The starting design is an antibody Fv that sits across a stretch of loops and helices on a LuxR C-terminal-related transcriptional regulator from Paenibacillus. All structures here are computed, and changes in binding come from a model's rating of each predicted interface, not from measurement.

Target: MTEPIHVLLVSDHDICLNELASFLRIQPDFIIHPANIGKEAKRLLLQEPLSVGVLGFELITPFYAGLEIAMELLAVKPIRLILLTSMDEREAILDAFTIGVLNIVDKASYKDIPNAIWEAHRNQISIHPSAAALLRQEVSRLRQAELQRMLTPSEKLVLDLLIQGYTRKQIAEALNVTLNSVKFHVRGLIKKIGGKSGREAVRRGKSRGYPYS

Starting design: VH: EVQLQESGPSLVKPSQTLSLTCSVTGDSASILSISWIRKFPGNKLEYMGYITKNGKTYYHPSLKSRISITRDTSKNQHYLQLSSVTTEDTATYYCANGSLPYWGEGTLVTVSA VL: DIVLTQSPATLSVTPGDSVSLSCRASQSLPFMLHWYQQKSHESPRLLIKYAYILESGIPSRFSGSGSGTDFTLSINSVETEDFGMYFCQQQSRDTMTFGGGTKLEIK

Computed backbone of the complex, before any changes:
């Protein structure tokens, strides 16, 4: 005897909206509030006790109606949003998380939406498998980019060789520089990455995704 | 990472058809949606149209009667054709991915007699 | 079509100044407004997406704000590399348009 979950359901296509609504209504604890456009969705958000929103949109370049509606709704008040879409548009998917979408489910996995609604309603933080690899890759890319911005060209070369297992003497020979020059760059690495030694700086560099590409 | 490069003639005579190619390289090049944008003398930008990864097109209404955007997915090439050009079509032409974070270098096309 | 009006047309500043560039839309936008920089002989470069989100790799001295019809690009402490053209662009509904641009030039 649990209180029903009020779910906002928004889609840009009437056939897809009706099909998804019928599917979700199989769950007896869900009260589905469908909407075709952003104005109707905002009105429902203000008028109904909505807990979770499901946005069923294709993210087809260059017009991302799903992101547009997500931003409109979040500007009114915080709502837990789930985006149901194809995973083809990497940048738009990442942007969705950046603007505040809680979870993204590939449309082929639509049968996982009821569980995603339950997790969102209970404030359980989860990432659906369809988006997890993308997010892991983006985190690694961002950490590598941060490290590359911090390091000089010489420091990058030295770190790369240290990660490959070169000794400082071998690095000096490979780069045609003095051993003291290599030691200078290692100190720079330690200062920027942290650690007490080149070996520890290498470990920290690897954990930040360097060298990554 | 995606790279785009426009190519085609730099001079076209009035009433002819302007034809440009956008060559796309890099990861995911084969699934990219492509937009065409032009910059007029005086720095005004105009969005011309796009083609999605599925081949669906959109054309700016002011160009609809003269523009064609097509592609060859086996070559990762996209094509712009603009018919019946006048000197007012002189501009730098860019291809970009559909969400516009990646732009080609641009190619200047001059329309003159 | 949605018209974007940028002002001023030209802004002359000294490096180190802080500036704000305006973009006004002819109708309310749902944050689908982006900012681009274009330096001489270069392609446009995305700076800010969705009104306020800084693109990866863009310096933190750039920021975006605004909603509805009024949007602003702010540059805190202009650097010599920042001079050039700035365009706003909207991507709302089935339309995509650019503003007329603001030229940021050295005083």

Residues are numbered sequentially along each chain. The heavy chain covers the target's loop from Ile60 to Tyr64, and its Lys53 pairs with target Asp88. The light chain lies mostly against helices, with aromatic side chains around target Met71 and with its Lys49 and Tyr50 meeting target Asp95. Each variant is compared with the parent sequence, the best design up to that point.

## Variant 1: CDR-L3

Light-chain Gln91 to Thr, Arg93 to Ser and Thr95 to Ser are together predicted to be very damaging. In the parent, Gln91 hydrogen-bonds to the backbone of target Pro62, while the other two only graze the target. Threonine may be too short for that bond, but the model cannot place this variant reliably.

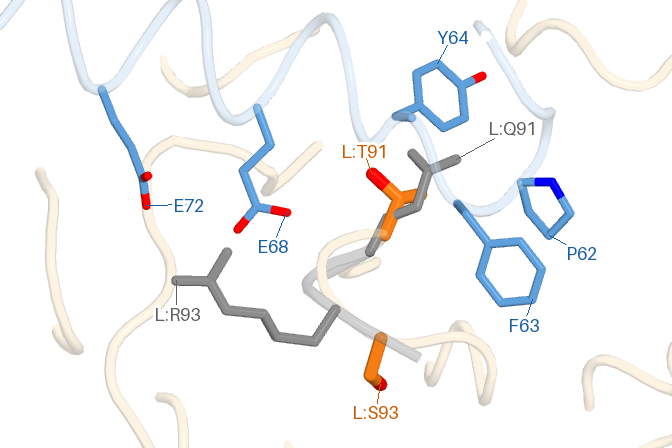
Light-chain Gln91 to Thr and Arg93 to Ser near target Pro62, Phe63 and Glu68, with old side chains gray, new ones orange and target residues blue. Dashes in these pictures mark polar contacts in a single prediction; the discussion ignores those that don't recur across predictions.

## Variant 2: CDR-H1 and CDR-L3

Heavy-chain Ser33 to Asp, with light-chain Gln91 to Ser and Thr95 to Pro, comes out far behind in the prediction. No dependable pose emerges. The edits remove the glutamine again, put a charge where Ser33 rested against target Thr61, and constrain the CDR-L3 backbone. Any of these could be responsible.

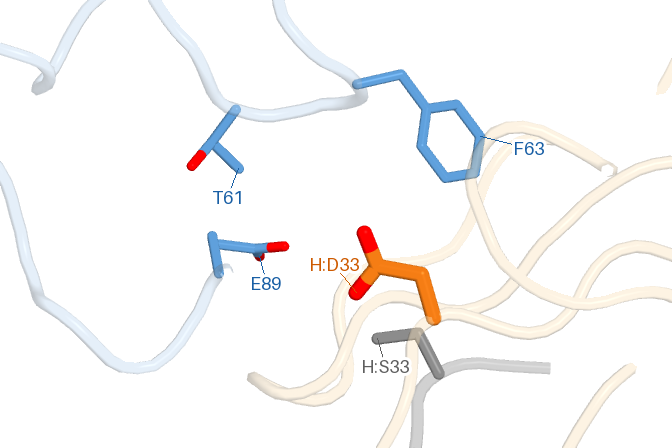
Heavy-chain Ser33 to Asp beside target Thr61, Phe63 and Glu89.

## Variant 3: CDR-H1, CDR-L1 and CDR-L3

With heavy-chain Ser33 to Ala and light-chain Phe31 to Tyr and Arg93 to Thr, the design is much less likely to bind, by the model. The parent's Phe31 lies against target Met71 and Ala75, and tyrosine keeps that ring. Alanine drops a hydroxyl beside target Thr61, and threonine removes a positive charge near target Glu68 and Glu72. With the pose uncertain, the cause stays open.

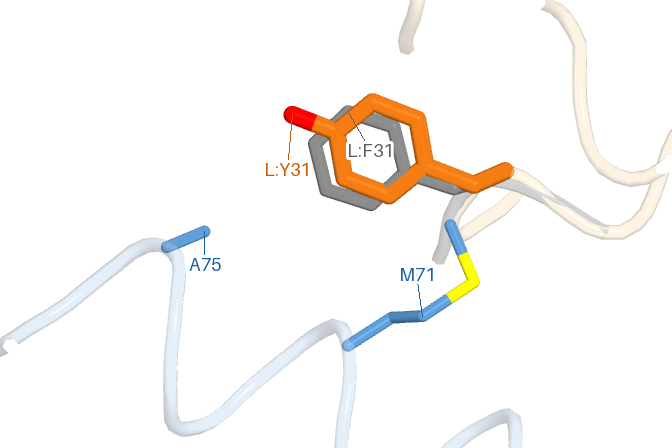
Light-chain Phe31 to Tyr beside target Met71 and Ala75.

## Variant 4: CDR-H3, CDR-L1 and CDR-L3

Heavy-chain Ser99 to Trp and light-chain Met32 to Lys and Gln91 to Phe are expected to hurt badly. The original residues meet target Tyr64, Glu68 and Pro62, respectively. The large new rings might crowd the target loop, and phenylalanine cannot make glutamine's hydrogen bond, though there is no trustworthy pose to check.

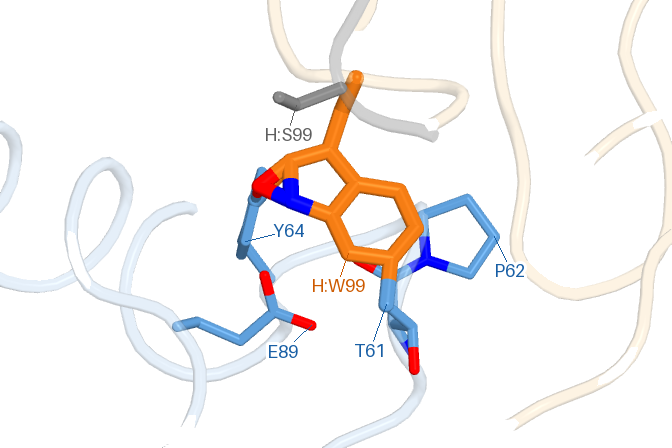
Heavy-chain Ser99 to Trp near target Thr61, Pro62, Tyr64 and Glu89.

## Variant 5: CDR-H2, CDR-H3 and CDR-L2

Heavy-chain Tyr50 to Leu and Ser99 to Met, plus light-chain Ser56 to Met, are predicted to be tolerated, with no clear gain. Leu50 keeps target Pro62 and trades Phe63 for Thr61, while Met99 maintains the contact with target Tyr64. Met56 exchanges a hydrogen bond to target Arg141 for nonpolar contact with Leu142. These trades may roughly balance, and the parent stays.

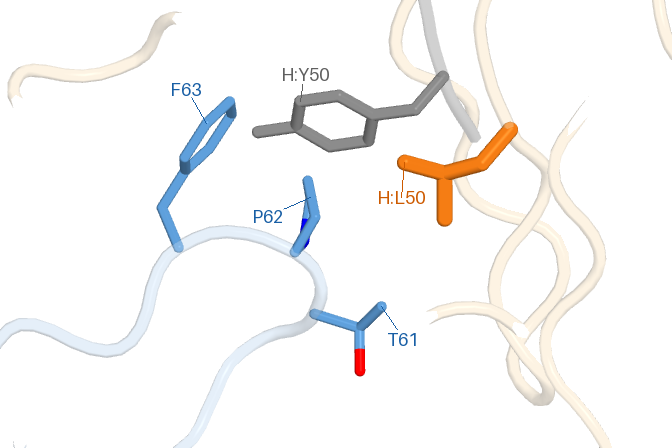
Heavy-chain Tyr50 to Leu beside target Thr61, Pro62 and Phe63.

## Variant 6: CDR-L3

Light-chain Gln91 to Trp and Asp94 to Tyr leave the design far behind in the prediction. Trp91 leans on target Phe63 instead of bonding to the Pro62 backbone, and Tyr94, like the aspartate, only brushes Phe63. Light-chain Met32 picks up target Tyr64, but heavy-chain Tyr50 and light-chain Met96 both lose Pro62. The added bulk seems to loosen the fit around that proline.

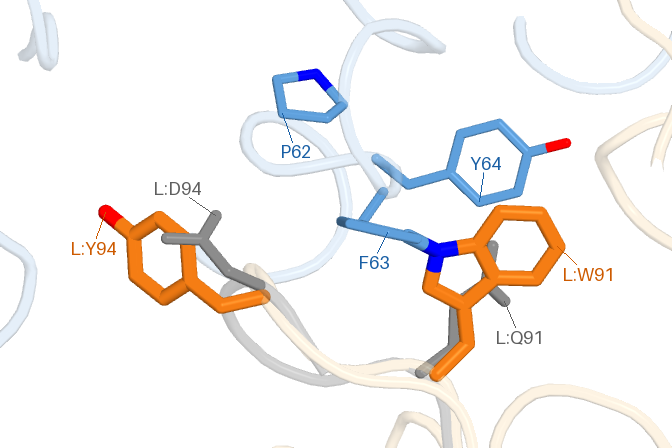
Light-chain Gln91 to Trp and Asp94 to Tyr near target Pro62, Phe63 and Tyr64.

## Variant 7: CDR-L1

Light-chain Pro30 to Ser and Phe31 to Tyr make the design more likely to bind, by the model. Proline rested against target Glu68 and Glu72 but had no hydrogen bond to donate, whereas serine forms one with Glu72. Tyr31 keeps the contacts with target Met71 and Ala75. The new bond is a plausible explanation, though the edits are not separated. Both enter the parent sequence.

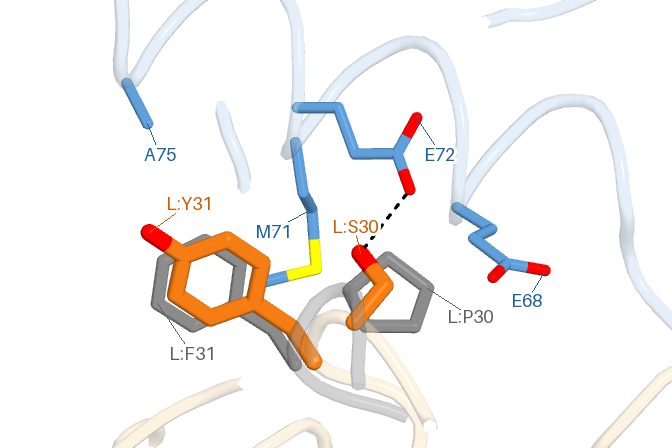
Light-chain Pro30 to Ser and Phe31 to Tyr against target Glu68, Met71, Glu72 and Ala75.

## Variant 8: CDR-L2 and CDR-L3

Light-chain Tyr50 to Phe, Arg93 to Ile and Thr95 to Tyr are expected to hurt considerably. Phe50 still touches target Leu67, Met71 and Asp95, but lacks the hydroxyl that bonded to Asp95. The other two positions remain peripheral.

Elsewhere, light-chain Ser30 and Tyr31 lose close contact with target Glu72 and Ala75, and heavy-chain Tyr58 gains target Phe63. Target Glu91 pairs with light-chain Lys49 but also nears the like-charged light-chain Glu55. The missing hydroxyl may be part of a broader shift in fit.

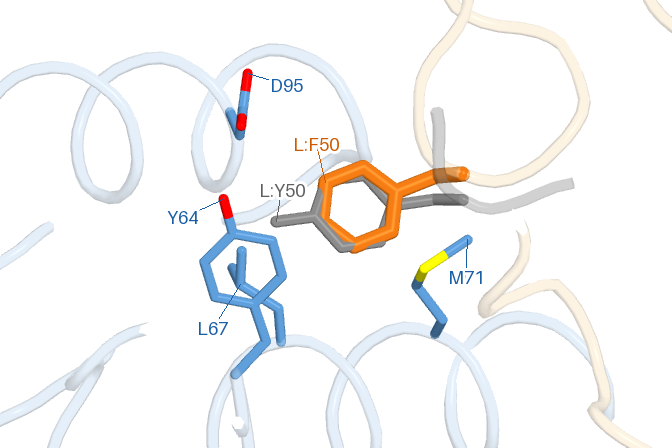
Light-chain Tyr50 to Phe among target Tyr64, Leu67, Met71 and Asp95.

## Variant 9: CDR-H3 and the light-chain framework

The prediction puts heavy-chain Tyr102 to His with light-chain Lys49 to Asn far behind. In the parent, Tyr102 hydrogen-bonds to target Glu91 and Lys49 forms a salt bridge with target Asp95. Both replacements are shorter and asparagine is uncharged, so the hold on this acidic patch probably suffers. The model settles on no clear placement.

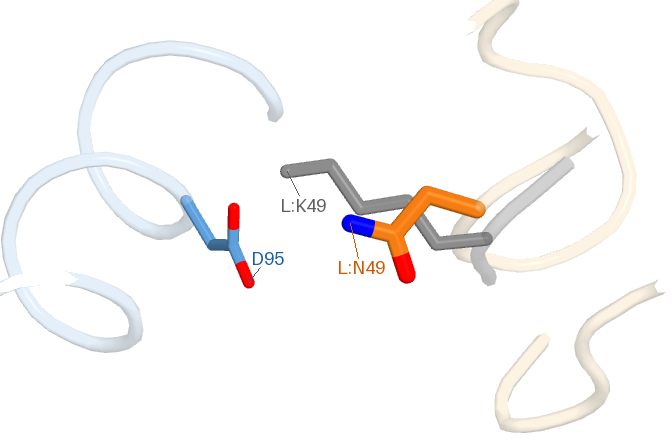
Light-chain Lys49 to Asn beside target Asp95, with the variant laid onto the parent's pose.

## Variant 10: CDR-H3 and CDR-L2

Heavy-chain Gly98 to Leu and light-chain Tyr50 to Leu are predicted to be severely damaging. Gly98 skims target Thr61 and Pro62, where a side chain may not fit. Leu50 gives up both the ring that lay against target Leu67 and Met71 and the hydroxyl that reached Asp95. The pose is too uncertain to tell which matters more.

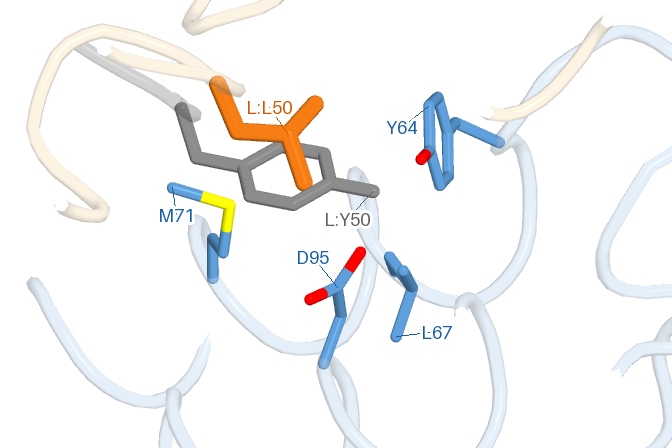
Light-chain Tyr50 to Leu among target Tyr64, Leu67, Met71 and Asp95.

## Variant 11: CDR-H1, CDR-H3 and CDR-L1

Heavy-chain Ser30 to Asn and Ser99 to Arg, with light-chain Leu29 to Val, are predicted to be advantageous. Neither serine has a steady target contact in this parent. Arg99 lies along target Tyr64 and forms salt bridges with Glu91 and Asp95, as suits a long, positive side chain. Asn30 only grazes target Arg90, and Val29 stays marginal to target Glu68. Arginine looks like the main contributor, though it is not tested alone. All three edits are carried forward.

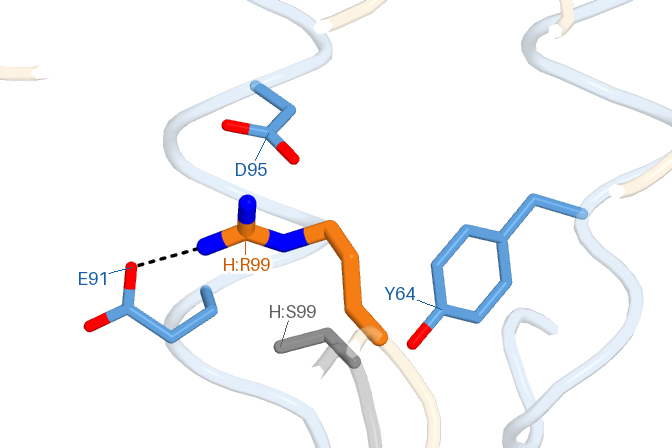
Heavy-chain Ser99 to Arg beside target Tyr64, Glu91 and Asp95.

## Variant 12: CDR-H1 and CDR-L2

After heavy-chain Ile34 to Trp and light-chain Ile53 to Leu, the design is far less likely to bind, by the model, and has no reliable pose. Ile53 rests on target Thr98 and Ile99, and leucine is similar in size and chemistry. Ile34 makes no steady target contact, so tryptophan there might disturb the antibody's own structure.

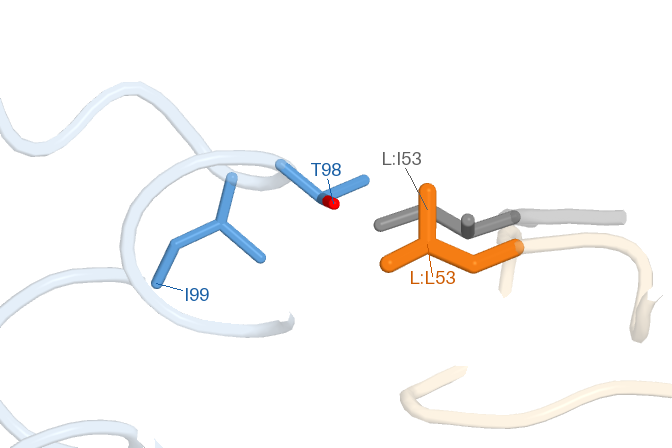
Light-chain Ile53 to Leu beside target Thr98 and Ile99.

## Variant 13: CDR-L1 and CDR-L2

Light-chain Met32 to Asn and Ser56 to Met come out far behind in the prediction. The shorter Asn32 nearly loses target Glu68, while Met56 gains firmer contact with target Leu142. Heavy-chain Arg99 loses its salt bridge to target Glu91, and light-chain Tyr50 its hydrogen bond to target Asp95. Since Met56 was tolerated in variant 5, albeit in a different background, Asn32 is the likelier cause.

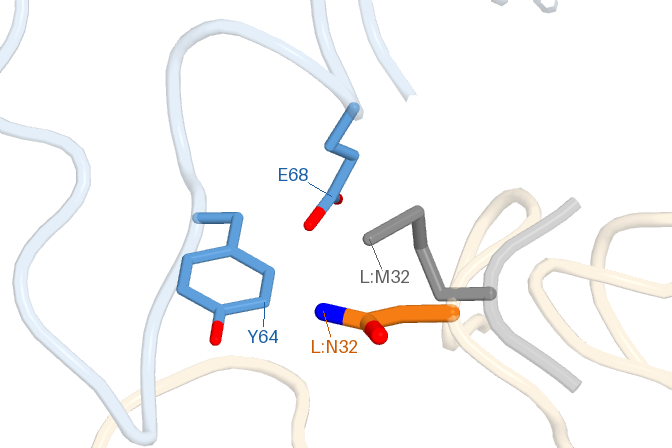
Light-chain Met32 to Asn near target Tyr64 and Glu68.

## Variant 14: CDR-L1 and CDR-L3

Light-chain Val29 back to Leu, with Arg93 to Ser, is expected to hurt. Position 29 skims target Glu68 either way, and Ser93 keeps a faint contact with target Phe63 but no longer reaches Glu68. Losing a positive charge near that glutamate could matter, but such slight contacts explain little.

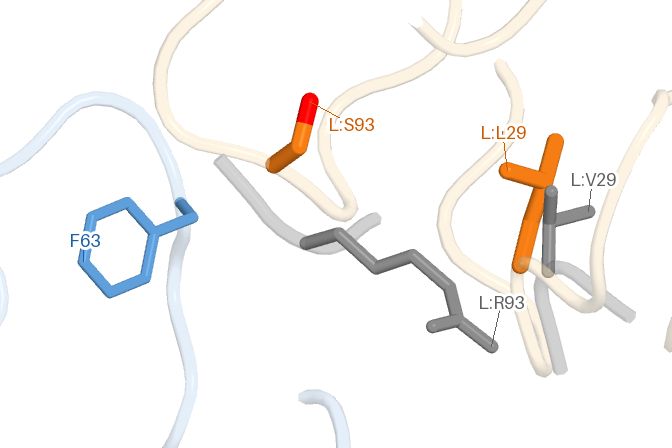
Light-chain Arg93 to Ser and Val29 to Leu, with target Phe63.

## Variant 15: CDR-H3 and CDR-L2

Heavy-chain Pro101 to Ser, with light-chain Tyr52 to Arg and Ile53 to Leu, comes out about level in the prediction, so the parent stays. Ser101 just reaches target Glu91, and Arg52 keeps little of tyrosine's contact with target Met71. Heavy-chain Arg99 loses target Tyr64, and light-chain Ser92 its bond to target Glu68, at no clear cost. Leu53 holds target Thr98 and Ile99, which points to heavy-chain Trp34 as the problem in variant 12.

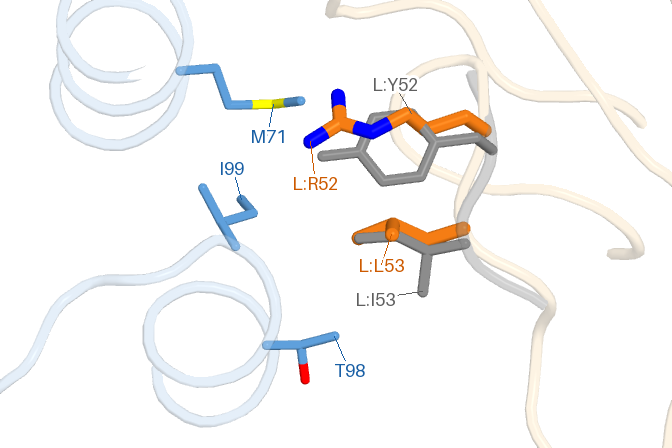
Light-chain Ile53 to Leu and Tyr52 to Arg against target Met71, Thr98 and Ile99.

## What this target wants

The best design is variant 11, with heavy-chain Asn30 and Arg99 and light-chain Val29, Ser30 and Tyr31. It comes out ahead of the start in the prediction, with a moderately confident interface.

Final design: VH: EVQLQESGPSLVKPSQTLSLTCSVTGDSANILSISWIRKFPGNKLEYMGYITKNGKTYYHPSLKSRISITRDTSKNQHYLQLSSVTTEDTATYYCANGRLPYWGEGTLVTVSA VL: DIVLTQSPATLSVTPGDSVSLSCRASQSVSYMLHWYQQKSHESPRLLIKYAYILESGIPSRFSGSGSGTDFTLSINSVETEDFGMYFCQQQSRDTMTFGGGTKLEIK

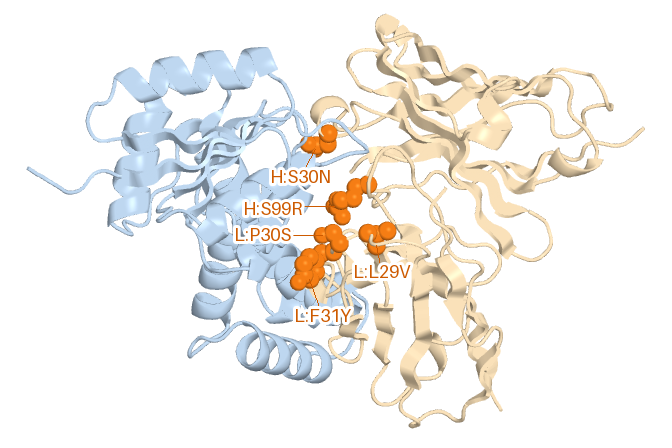
The final complex, with the target pale blue, the binder pale orange and side chains that differ from the start as orange spheres.

The predictions favor positive charges and hydrogen-bond donors facing the target's acidic residues: heavy-chain Arg99 at Glu91 and Asp95, light-chain Lys49 and Tyr50 at Asp95, light-chain Ser30 at Glu72, and heavy-chain Lys53 at Asp88. They also favor nonpolar cover, with aromatic rings at light-chain 31 and 50 over target Met71, isoleucine or leucine at light-chain 53, and methionine at light-chain 32 against target Glu68. At the target's Pro62 loop they favor light-chain Gln91 and its backbone hydrogen bond.

Heavy-chain 50 and light-chain 52 and 56 appear more forgiving. The edits to avoid, although each was tested only alongside others, are those that replace light-chain Gln91 or Arg93, strip the groups bonding to target Asp95, or add bulk at heavy-chain 34 or 98.